Designing a nanobody against an acylphosphatase

The target is an acylphosphatase from the Rhizobium/Agrobacterium group: MQAQREIMVIHGRFDPAPFLAWIVRHARKLGLHNEIAHASGDRIELRTEGPDELLSALEMACLLGPIEAWIDTIDRNLVHEHACDPCSPAFSPPPKNAP

The starting binder is a nanobody: QVQLQESGGGLVQAGGSLRLSCAASGSGSIIVLVDWDRQAPGKQRELVATIDYNGNADYADSVKGRFTISRDNAKNTVYLQMNSLKPEDTAVYYCNADIYIGGRVRPPYWGQGTQVTVSS

The two are predicted to dock like this:
């Protein structure tokens, strides 16, 4: 599957810490890369990367959310990048090994 | 500035127990998720256990039933209780965490690692 990069903006009313944990858990189950660029009680910005089908599954998980979350909208914006950057940034966190 | 500190490693005989701690410093920081990884000499780093803010925990098959991960929100600390230790559990153990602070979650913070050595 060809990977896509998107910015997902989640609008609503929620407690950031429990909802962020929900998002990270579901992204991991889907094998998606994600980065949380902003998080407050009414807006979360995710930079995500993966196959479109899995990104859509993550969106659905966010819409369902934990019991305390109220989701108004999720805006998905495709981020177009040219052919592979020749190198990853020199500064990267260590990779995790999944079981 | 947020820092992670692992502690609780050491030398223990097979069948023994150790409890590792991973504490986040920094006013207003909240641990969203913690992974405990380990790396033995000459081997790839592997995920041992994970726990998130909501208390959901997962374990590698090699440690299920022997290790228990837990969190103490008041101390902003995550624990890994390691029971029935085997020589193959010998490794450097690392915590790494997603931390919510200042309206965002920063890239994973990593501790320095703590050595666990299990002798027969």
């Amino acid at each position: 599957m060809q990977a896509q990069r998107e910015i997902m903006v989640i609008h609503g009313r929620f407690d950031p810490a429990p909802f962020l944990a929900w998002i990270v858990r579901h992204a991991r189950k889907l094998g998606l890369h994600n980065e949380i660029a902003h998080a407050s009680g009414d807006r979360i910005e995710l930079r995500t990367e993966g196959p479109d089908e899995l990104l859509s599954a993550l969106e659905m998980a966010c819409l369902l959310g934990p019991i305390e979350a109220w989701i108004d909208t999720i805006d998905r914006n495709l981020v177009h990048e040219h052919a592979c950057d020749p190198c990853s940034p020199a500064f990267s966190p260590p990779p995790k090994n999944a079981p | 500035q947020v820092q992670l500190q692992e502690s609780g490693g050491g030398l223990v005989q097979a069948g023994g127990s150790l409890r590792l701690s991973c504490a986040a410093s920094g006013s207003g920081s909240i641990i969203v998720l913690v992974d405990w990884d380990r790396q033995a000499p000459g081997k790839q780093r592997e995920l041992v256990a994970t726990i998130d803010y909501n208390g959901n925990a997962d374990y590698a098959d090699s440690v299920k039933g022997r290790f228990t991960i837990s969190r103490d929100n008041a101390k902003n600390t995550v624990y890994l209780q390691m029971n029935s230790l085997k020589p193959e559990d010998t490794a450097v153990y690392y915590c790494n965490a997603d931390i919510y602070i200042g309206g965002r979650v920063r890239p994973p913070y990593w501790g320095q690692g703590t050595q666990v050595t299990v002798s027969s």

The site spans a helical stretch of the target, from Pro16 to Arg28, and a strand from Glu35 to Ser40. The binder's CDR1 and CDR2 face the helix, where its Asp35 and Asp58 form salt bridges with target Arg28 and Arg25, respectively, while CDR3 reaches the strand. Residues are numbered sequentially along each chain, without an antibody numbering scheme. All structures and binding outcomes here are computed predictions, not measurements. Each trial edits the best design so far, called the incumbent, and is compared with it.

Trial 1 makes D35Y + Y100F + V105F, and predicted binding is greatly reduced. No reliable pose emerges, so only the old contacts can guide us. Binder Asp35 pairs with target Arg28, Tyr100 packs against Pro16, Leu20 and Ala39 and hydrogen bonds to the Ala39 backbone, and Val105 rests on Leu20 and Ile36. The edits remove a charge, remove a hydroxyl and add bulk, and any of these could be responsible.

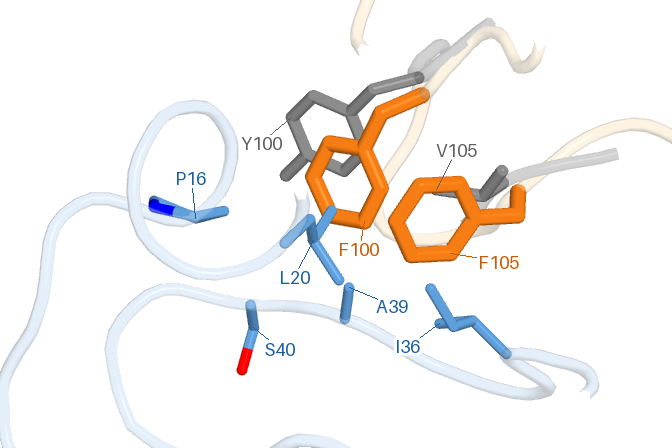
Y100F + V105F laid onto the earlier pose near target Pro16, Leu20, Ile36 and Ala39, with old side chains gray, new ones orange and target residues blue. Only one of the repeated predictions is pictured each time, with dashes for its possible hydrogen bonds; the text goes by what most predictions agree on, which may be fewer bonds.

Trial 2, G103L + R104V in CDR3, improves predicted binding. Binder Gly103 offers only a backbone hydrogen bond to target Ala39; leucine keeps that bond and adds packing against His38 and Ser40. Arg104 only grazes Ala37, and valine is similarly peripheral beside Ile36 and Ala37. The leucine is the likelier source of the gain, though neither edit is tested alone. Both enter the incumbent.

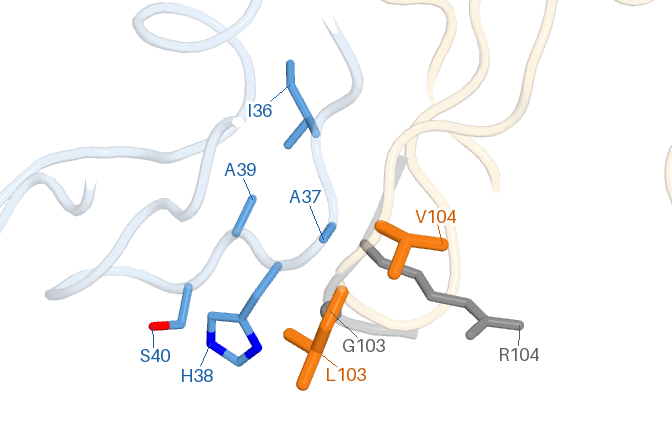
G103L + R104V beside the target strand from Ile36 to Ser40.

With V32I in trial 3, predicted binding is improved. Binder Val32, in CDR1, lies against target Leu20 and Ala21, and isoleucine holds these contacts while extending to Ala17. Alanines leave room on a helix surface, and the extra carbon probably fills some of it. Ile32 is carried forward.

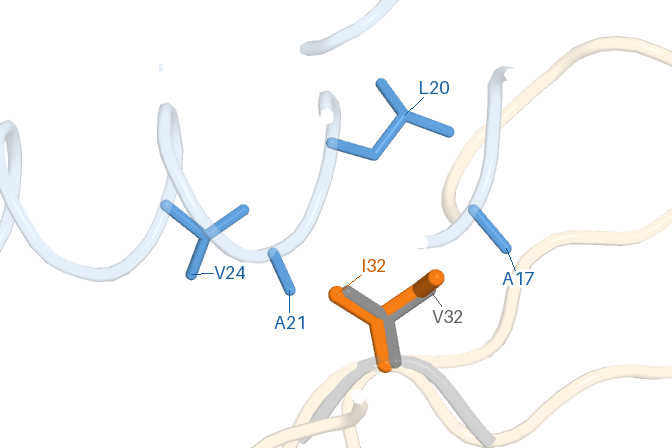
V32I with target Ala17, Leu20, Ala21 and Val24.

Trial 4 tries L33M and leaves predicted binding essentially unchanged. Binder Leu33 packs against target Arg28, whereas the longer methionine also reaches Val24 and Arg25. Wider contact brings no clear benefit here, perhaps because ordering a flexible side chain has a cost. The incumbent keeps leucine.

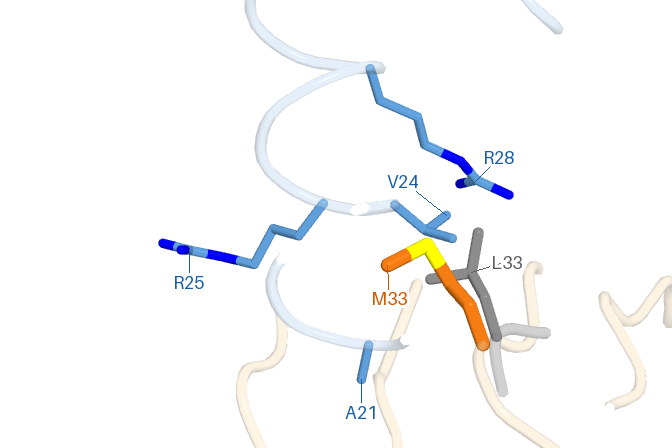
L33M with target Ala21, Val24, Arg25 and Arg28.

In trial 5, D52G sharply reduces predicted binding. Binder Asp52, in CDR2, sits against target Ala21, and the glycine variant has no dependable pose. Removing the side chain gives up that packing and a negative charge near target Arg25, and it may also loosen the loop. Asp52 stays.

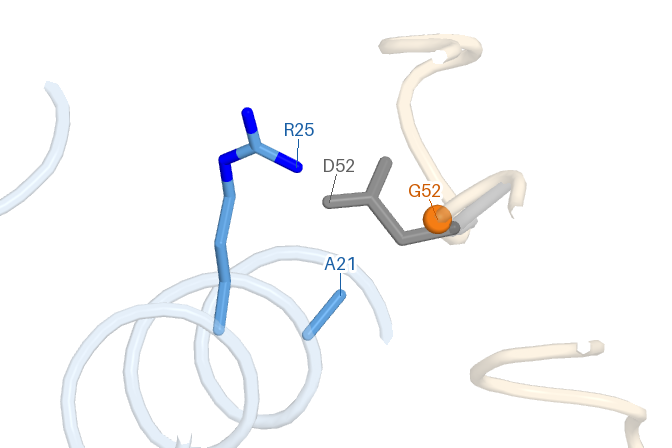
D52G laid onto the earlier pose beside target Ala21 and Arg25.

Trial 6 is I32S, and predicted binding is much reduced. Binder Ile32 covers target Ala17, Leu20 and Ala21, while the serine variant cannot be placed with confidence. A short polar side chain is a poor match for this nonpolar patch. The order of isoleucine, then valine, then serine suggests that the position rewards hydrophobic filling, and Ile32 remains.

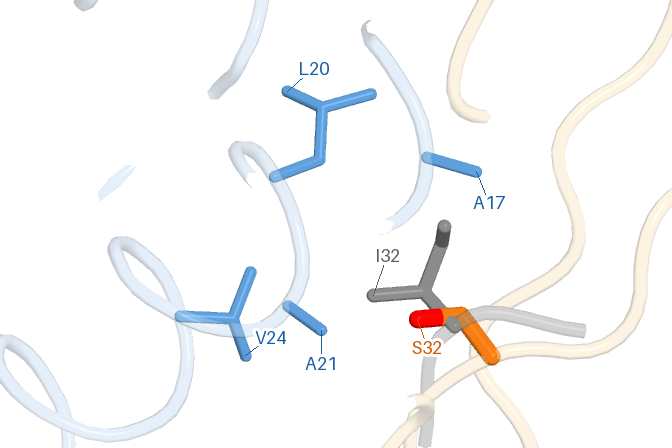
I32S laid onto the earlier pose near target Ala17, Leu20, Ala21 and Val24.

For L33V + D52L, trial 7, predicted binding is again greatly reduced. The incumbent's Leu33 meets target Arg28 and its Asp52 meets Ala21, but the variant's pose is too uncertain to read. Valine shortens the reach at 33 and leucine removes the charge at 52. Their effects cannot be separated, and both are discarded.

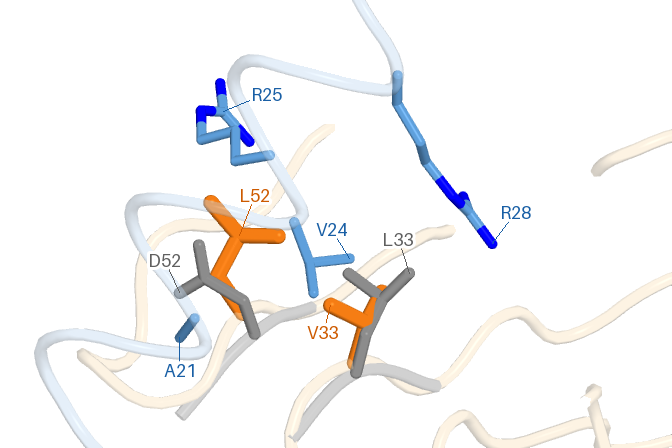
L33V + D52L laid onto the earlier pose near target Ala21, Val24, Arg25 and Arg28.

Trial 8 introduces N56E, with predicted binding about unchanged. Binder Asn56 in CDR2 packs against target Arg25, and glutamate does the same. A new salt bridge to Arg25 does appear, but it comes from binder Asp52. That arginine already has a partner in the incumbent's Asp58, which may be why more negative charge adds little. Asn56 is retained.

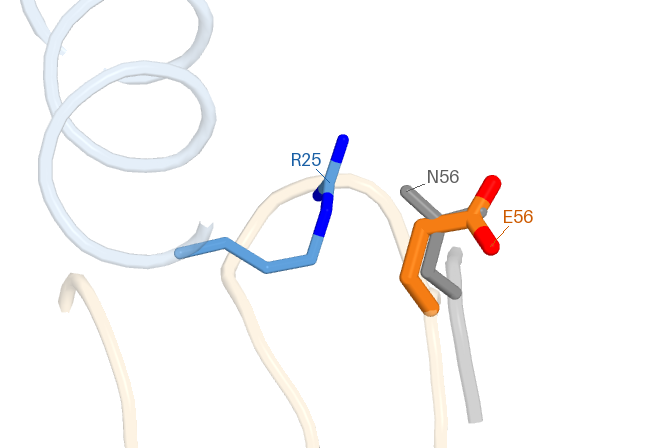
N56E beside target Arg25.

Trial 9 combines L33M + V104R + P107G, and predicted binding is improved. Binder Met33 again widens the contact from target Arg28 to include Val24 and Arg25. Where Val104 only brushes Ile36 and Ala37, the restored arginine packs on Ala37 and forms a salt bridge with target Glu35, a bridge the starting design lacks. Neither proline nor glycine at 107 makes steady contact with the target.

Since L33M alone is neutral, the salt bridge is an attractive explanation, and Gly107 might let CDR3 settle so that it can form. The trial isolates neither effect. All three edits join the incumbent.

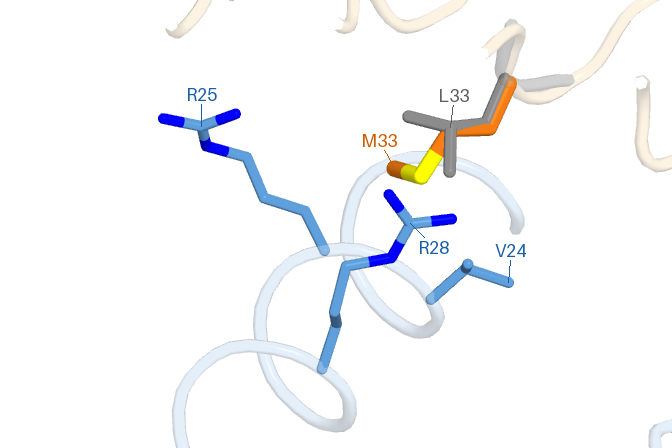
L33M with target Val24, Arg25 and Arg28.

D98P + Y100V, in trial 10, reduces predicted binding severely. Binder Asp98 lightly touches target Val24 and Arg28, and Tyr100 spans Pro16, Leu20 and Ala39; the variant gives no trustworthy pose. Valine is probably too short to connect helix and strand, and proline could distort the base of CDR3. Neither is kept.

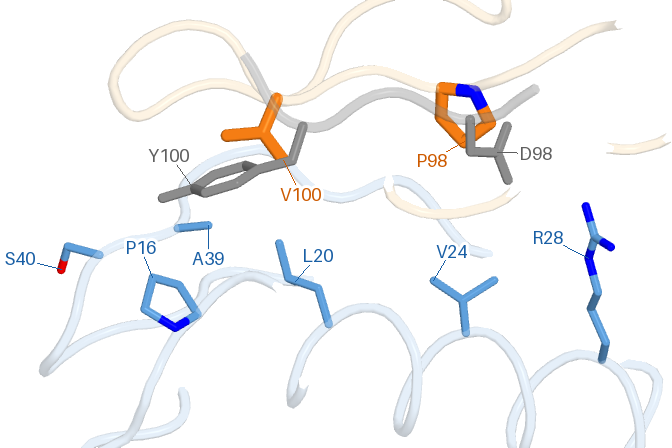
D98P + Y100V near target Pro16, Leu20, Val24, Arg28 and Ala39.

Trial 11 pairs D52Y + D58S, and predicted binding is far lower. The incumbent has Asp52 on target Ala21 and Asp58 bridging to Arg25, while the variant finds no convincing placement. Together the edits strip negative charge from around Arg25 and put a large ring against the helix. Either could be costly, and both aspartates stay.

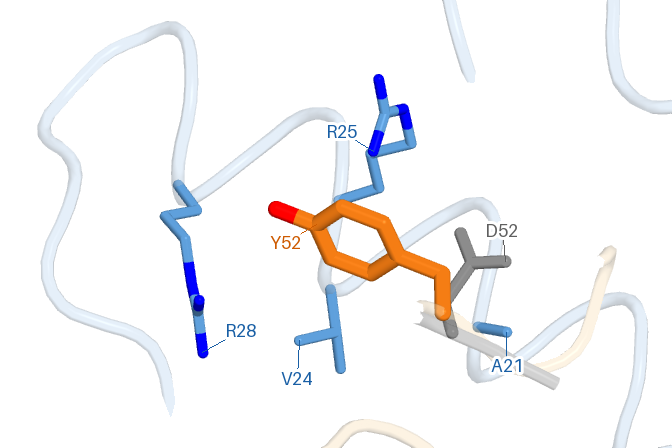
D52Y laid onto the earlier pose near target Ala21, Val24, Arg25 and Arg28.

In trial 12, D52I greatly reduces predicted binding. Binder Ile52 keeps the aspartate's packing on target Ala21 and even adds Arg25, so packing does not explain the loss. Every replacement tried here, whether small, aliphatic or aromatic, lacks the carboxylate. Its charge near Arg25, or a role in shaping CDR2, may be what matters, and the incumbent keeps it.

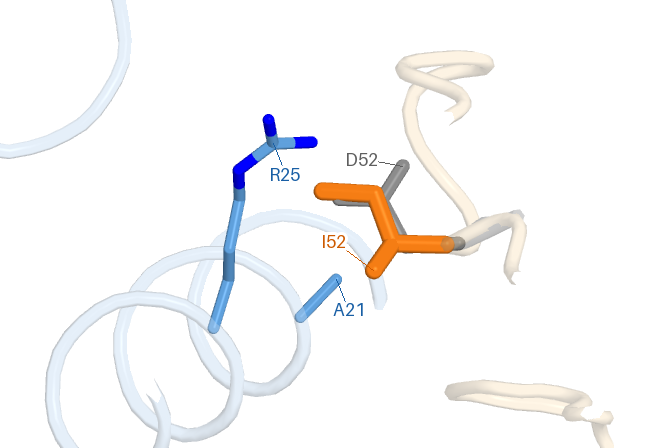
D52I beside target Ala21 and Arg25, with the old binder laid onto the new pose.

Trial 13 makes Y100I, and predicted binding is heavily reduced. Binder Tyr100 packs on target Pro16, Leu20 and Ala39 and hydrogen bonds to the Ala39 backbone, whereas the isoleucine variant has no credible pose. This single edit shows that hydrophobicity is not enough here. The length, flat ring and polar tip of tyrosine probably all suit the gap between helix and strand, and it is retained.

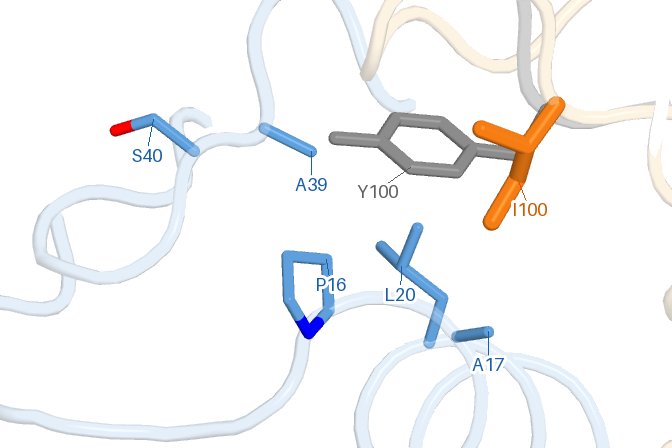
Y100I laid onto the earlier pose near target Pro16, Ala17, Leu20, Ala39 and Ser40.

With M33E in trial 14, predicted binding is reduced by a wide margin. Binder Glu33 still packs on target Arg28 and gains a salt bridge to it, but gives up methionine's contacts with Val24 and Arg25. The bridge from binder Arg104 to target Glu35 also disappears. Arg28 already pairs with binder Asp35, so another acid may repay little of the cost of placing a charge beside nonpolar Val24. Met33 stays.

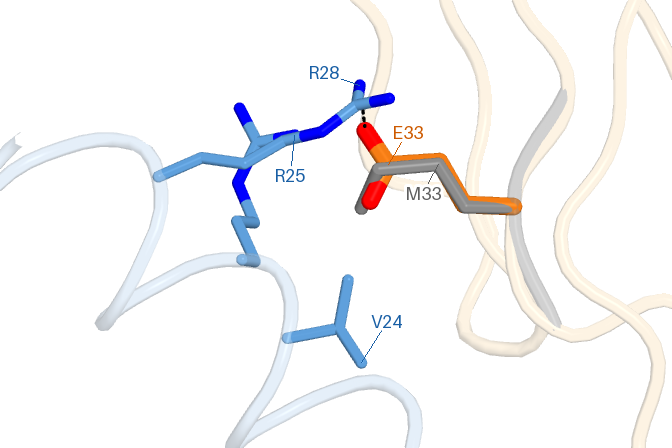
M33E with target Val24, Arg25 and Arg28, the old binder laid onto the new pose.

Trial 15, M33Y + Y100R + L103F, gives much reduced predicted binding. Binder Tyr33 contacts the same helix residues as methionine. Arg100 keeps target Pro16, Leu20 and the hydrogen bond to Ala39, but no longer packs on Ala39. Phe103 keeps the backbone bond to Ala39 and covers Ser40 as well as His38.

Elsewhere, binder Asp98 gains a salt bridge to target Arg28 and binder Arg45 meets target Pro93, while binder Ile30 loses target Ala17. These shifts suggest a disturbed fit, but the contacts do not clearly account for so large a drop. None of the edits is carried forward.

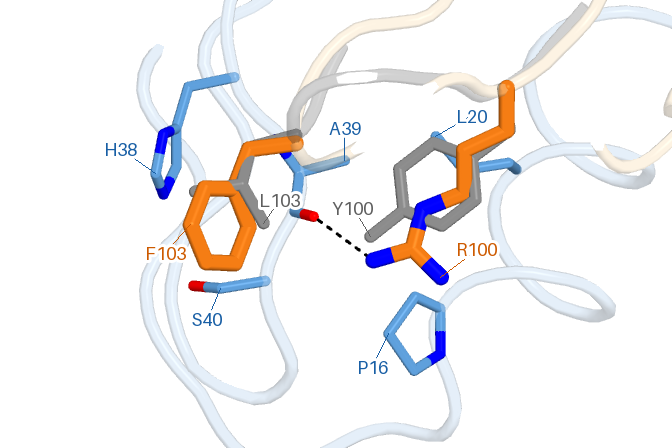
Y100R + L103F near target Pro16, Leu20, His38, Ala39 and Ser40, with the old binder laid onto the new pose.

M33K, in trial 16, strongly reduces predicted binding. Binder Met33 lies among target Val24, Arg25 and Arg28, and with lysine no reliable pose is found. Lysine has a similar reach but brings a positive charge toward the arginines. Since glutamate also fares poorly, the position appears to prefer an uncharged side chain, and methionine is kept.

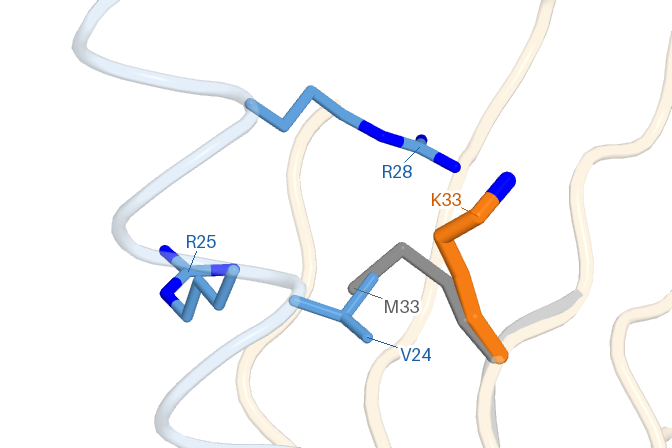
M33K laid onto the earlier pose near target Val24, Arg25 and Arg28.

Trial 17 makes D52Y + D98F + Y100F, and predicted binding is greatly reduced. In the incumbent, Asp52 meets target Ala21, Asp98 skirts Val24 and Arg28, and Tyr100 links Pro16 and Leu20 to Ala39. The variant's pose is uncertain. It trades acids for rings near the target's arginines and removes the tyrosine hydroxyl, so no single edit can be blamed. The incumbent stands.

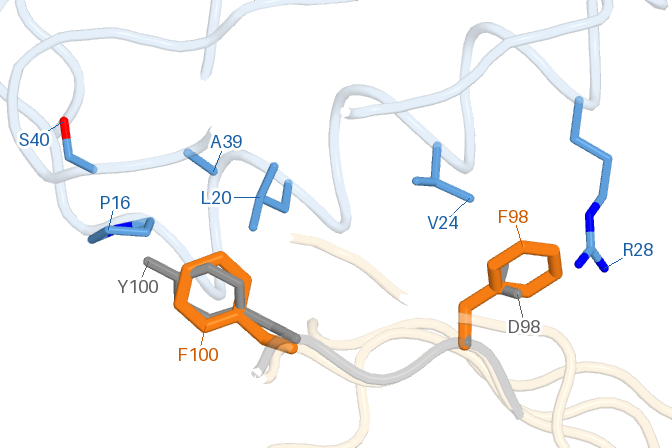
D98F + Y100F laid onto the earlier pose near target Pro16, Leu20, Val24, Arg28 and Ala39.

The best design overall comes from trial 9 and differs from the start by V32I + L33M + G103L + P107G, with position 104 back at arginine. Its predicted binding is greatly improved over the start, and its interface is modelled with confidence. Its sequence is: QVQLQESGGGLVQAGGSLRLSCAASGSGSIIIMVDWDRQAPGKQRELVATIDYNGNADYADSVKGRFTISRDNAKNTVYLQMNSLKPEDTAVYYCNADIYIGLRVRGPYWGQGTQVTVSS

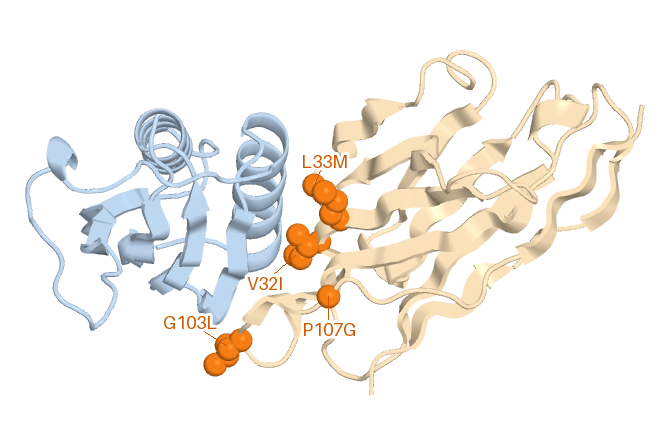
The final complex, with the target pale blue, the binder pale orange and side chains that differ from the start as orange spheres.

The predictions favor a binder that grips helix and strand together. On the helix, they favor isoleucine at binder position 32 to cover target Ala17, Leu20 and Ala21, and methionine or leucine at 33 beside target Arg28. Binder Asp35 and Asp58 pair with the target's arginines, and Asp52 is preferred to every substitute tried. Binder Ile30, Tyr53 and Asn54 complete the cover of target Ala17 and Pro18, though they go untested.

Toward the strand, the favored design has binder Tyr100 spanning target Pro16, Leu20 and Ala39. Binder Leu103 and Val105 combine nonpolar packing with backbone hydrogen bonds to target Ala39 and Ile36, and binder Arg104 pairs with target Glu35. The predictions argue against a small polar residue at 32, either charge at 33, loss of the aspartate at 52 and a shorter aliphatic residue at 100. They also give little reason to add further acids around arginines that already have partners.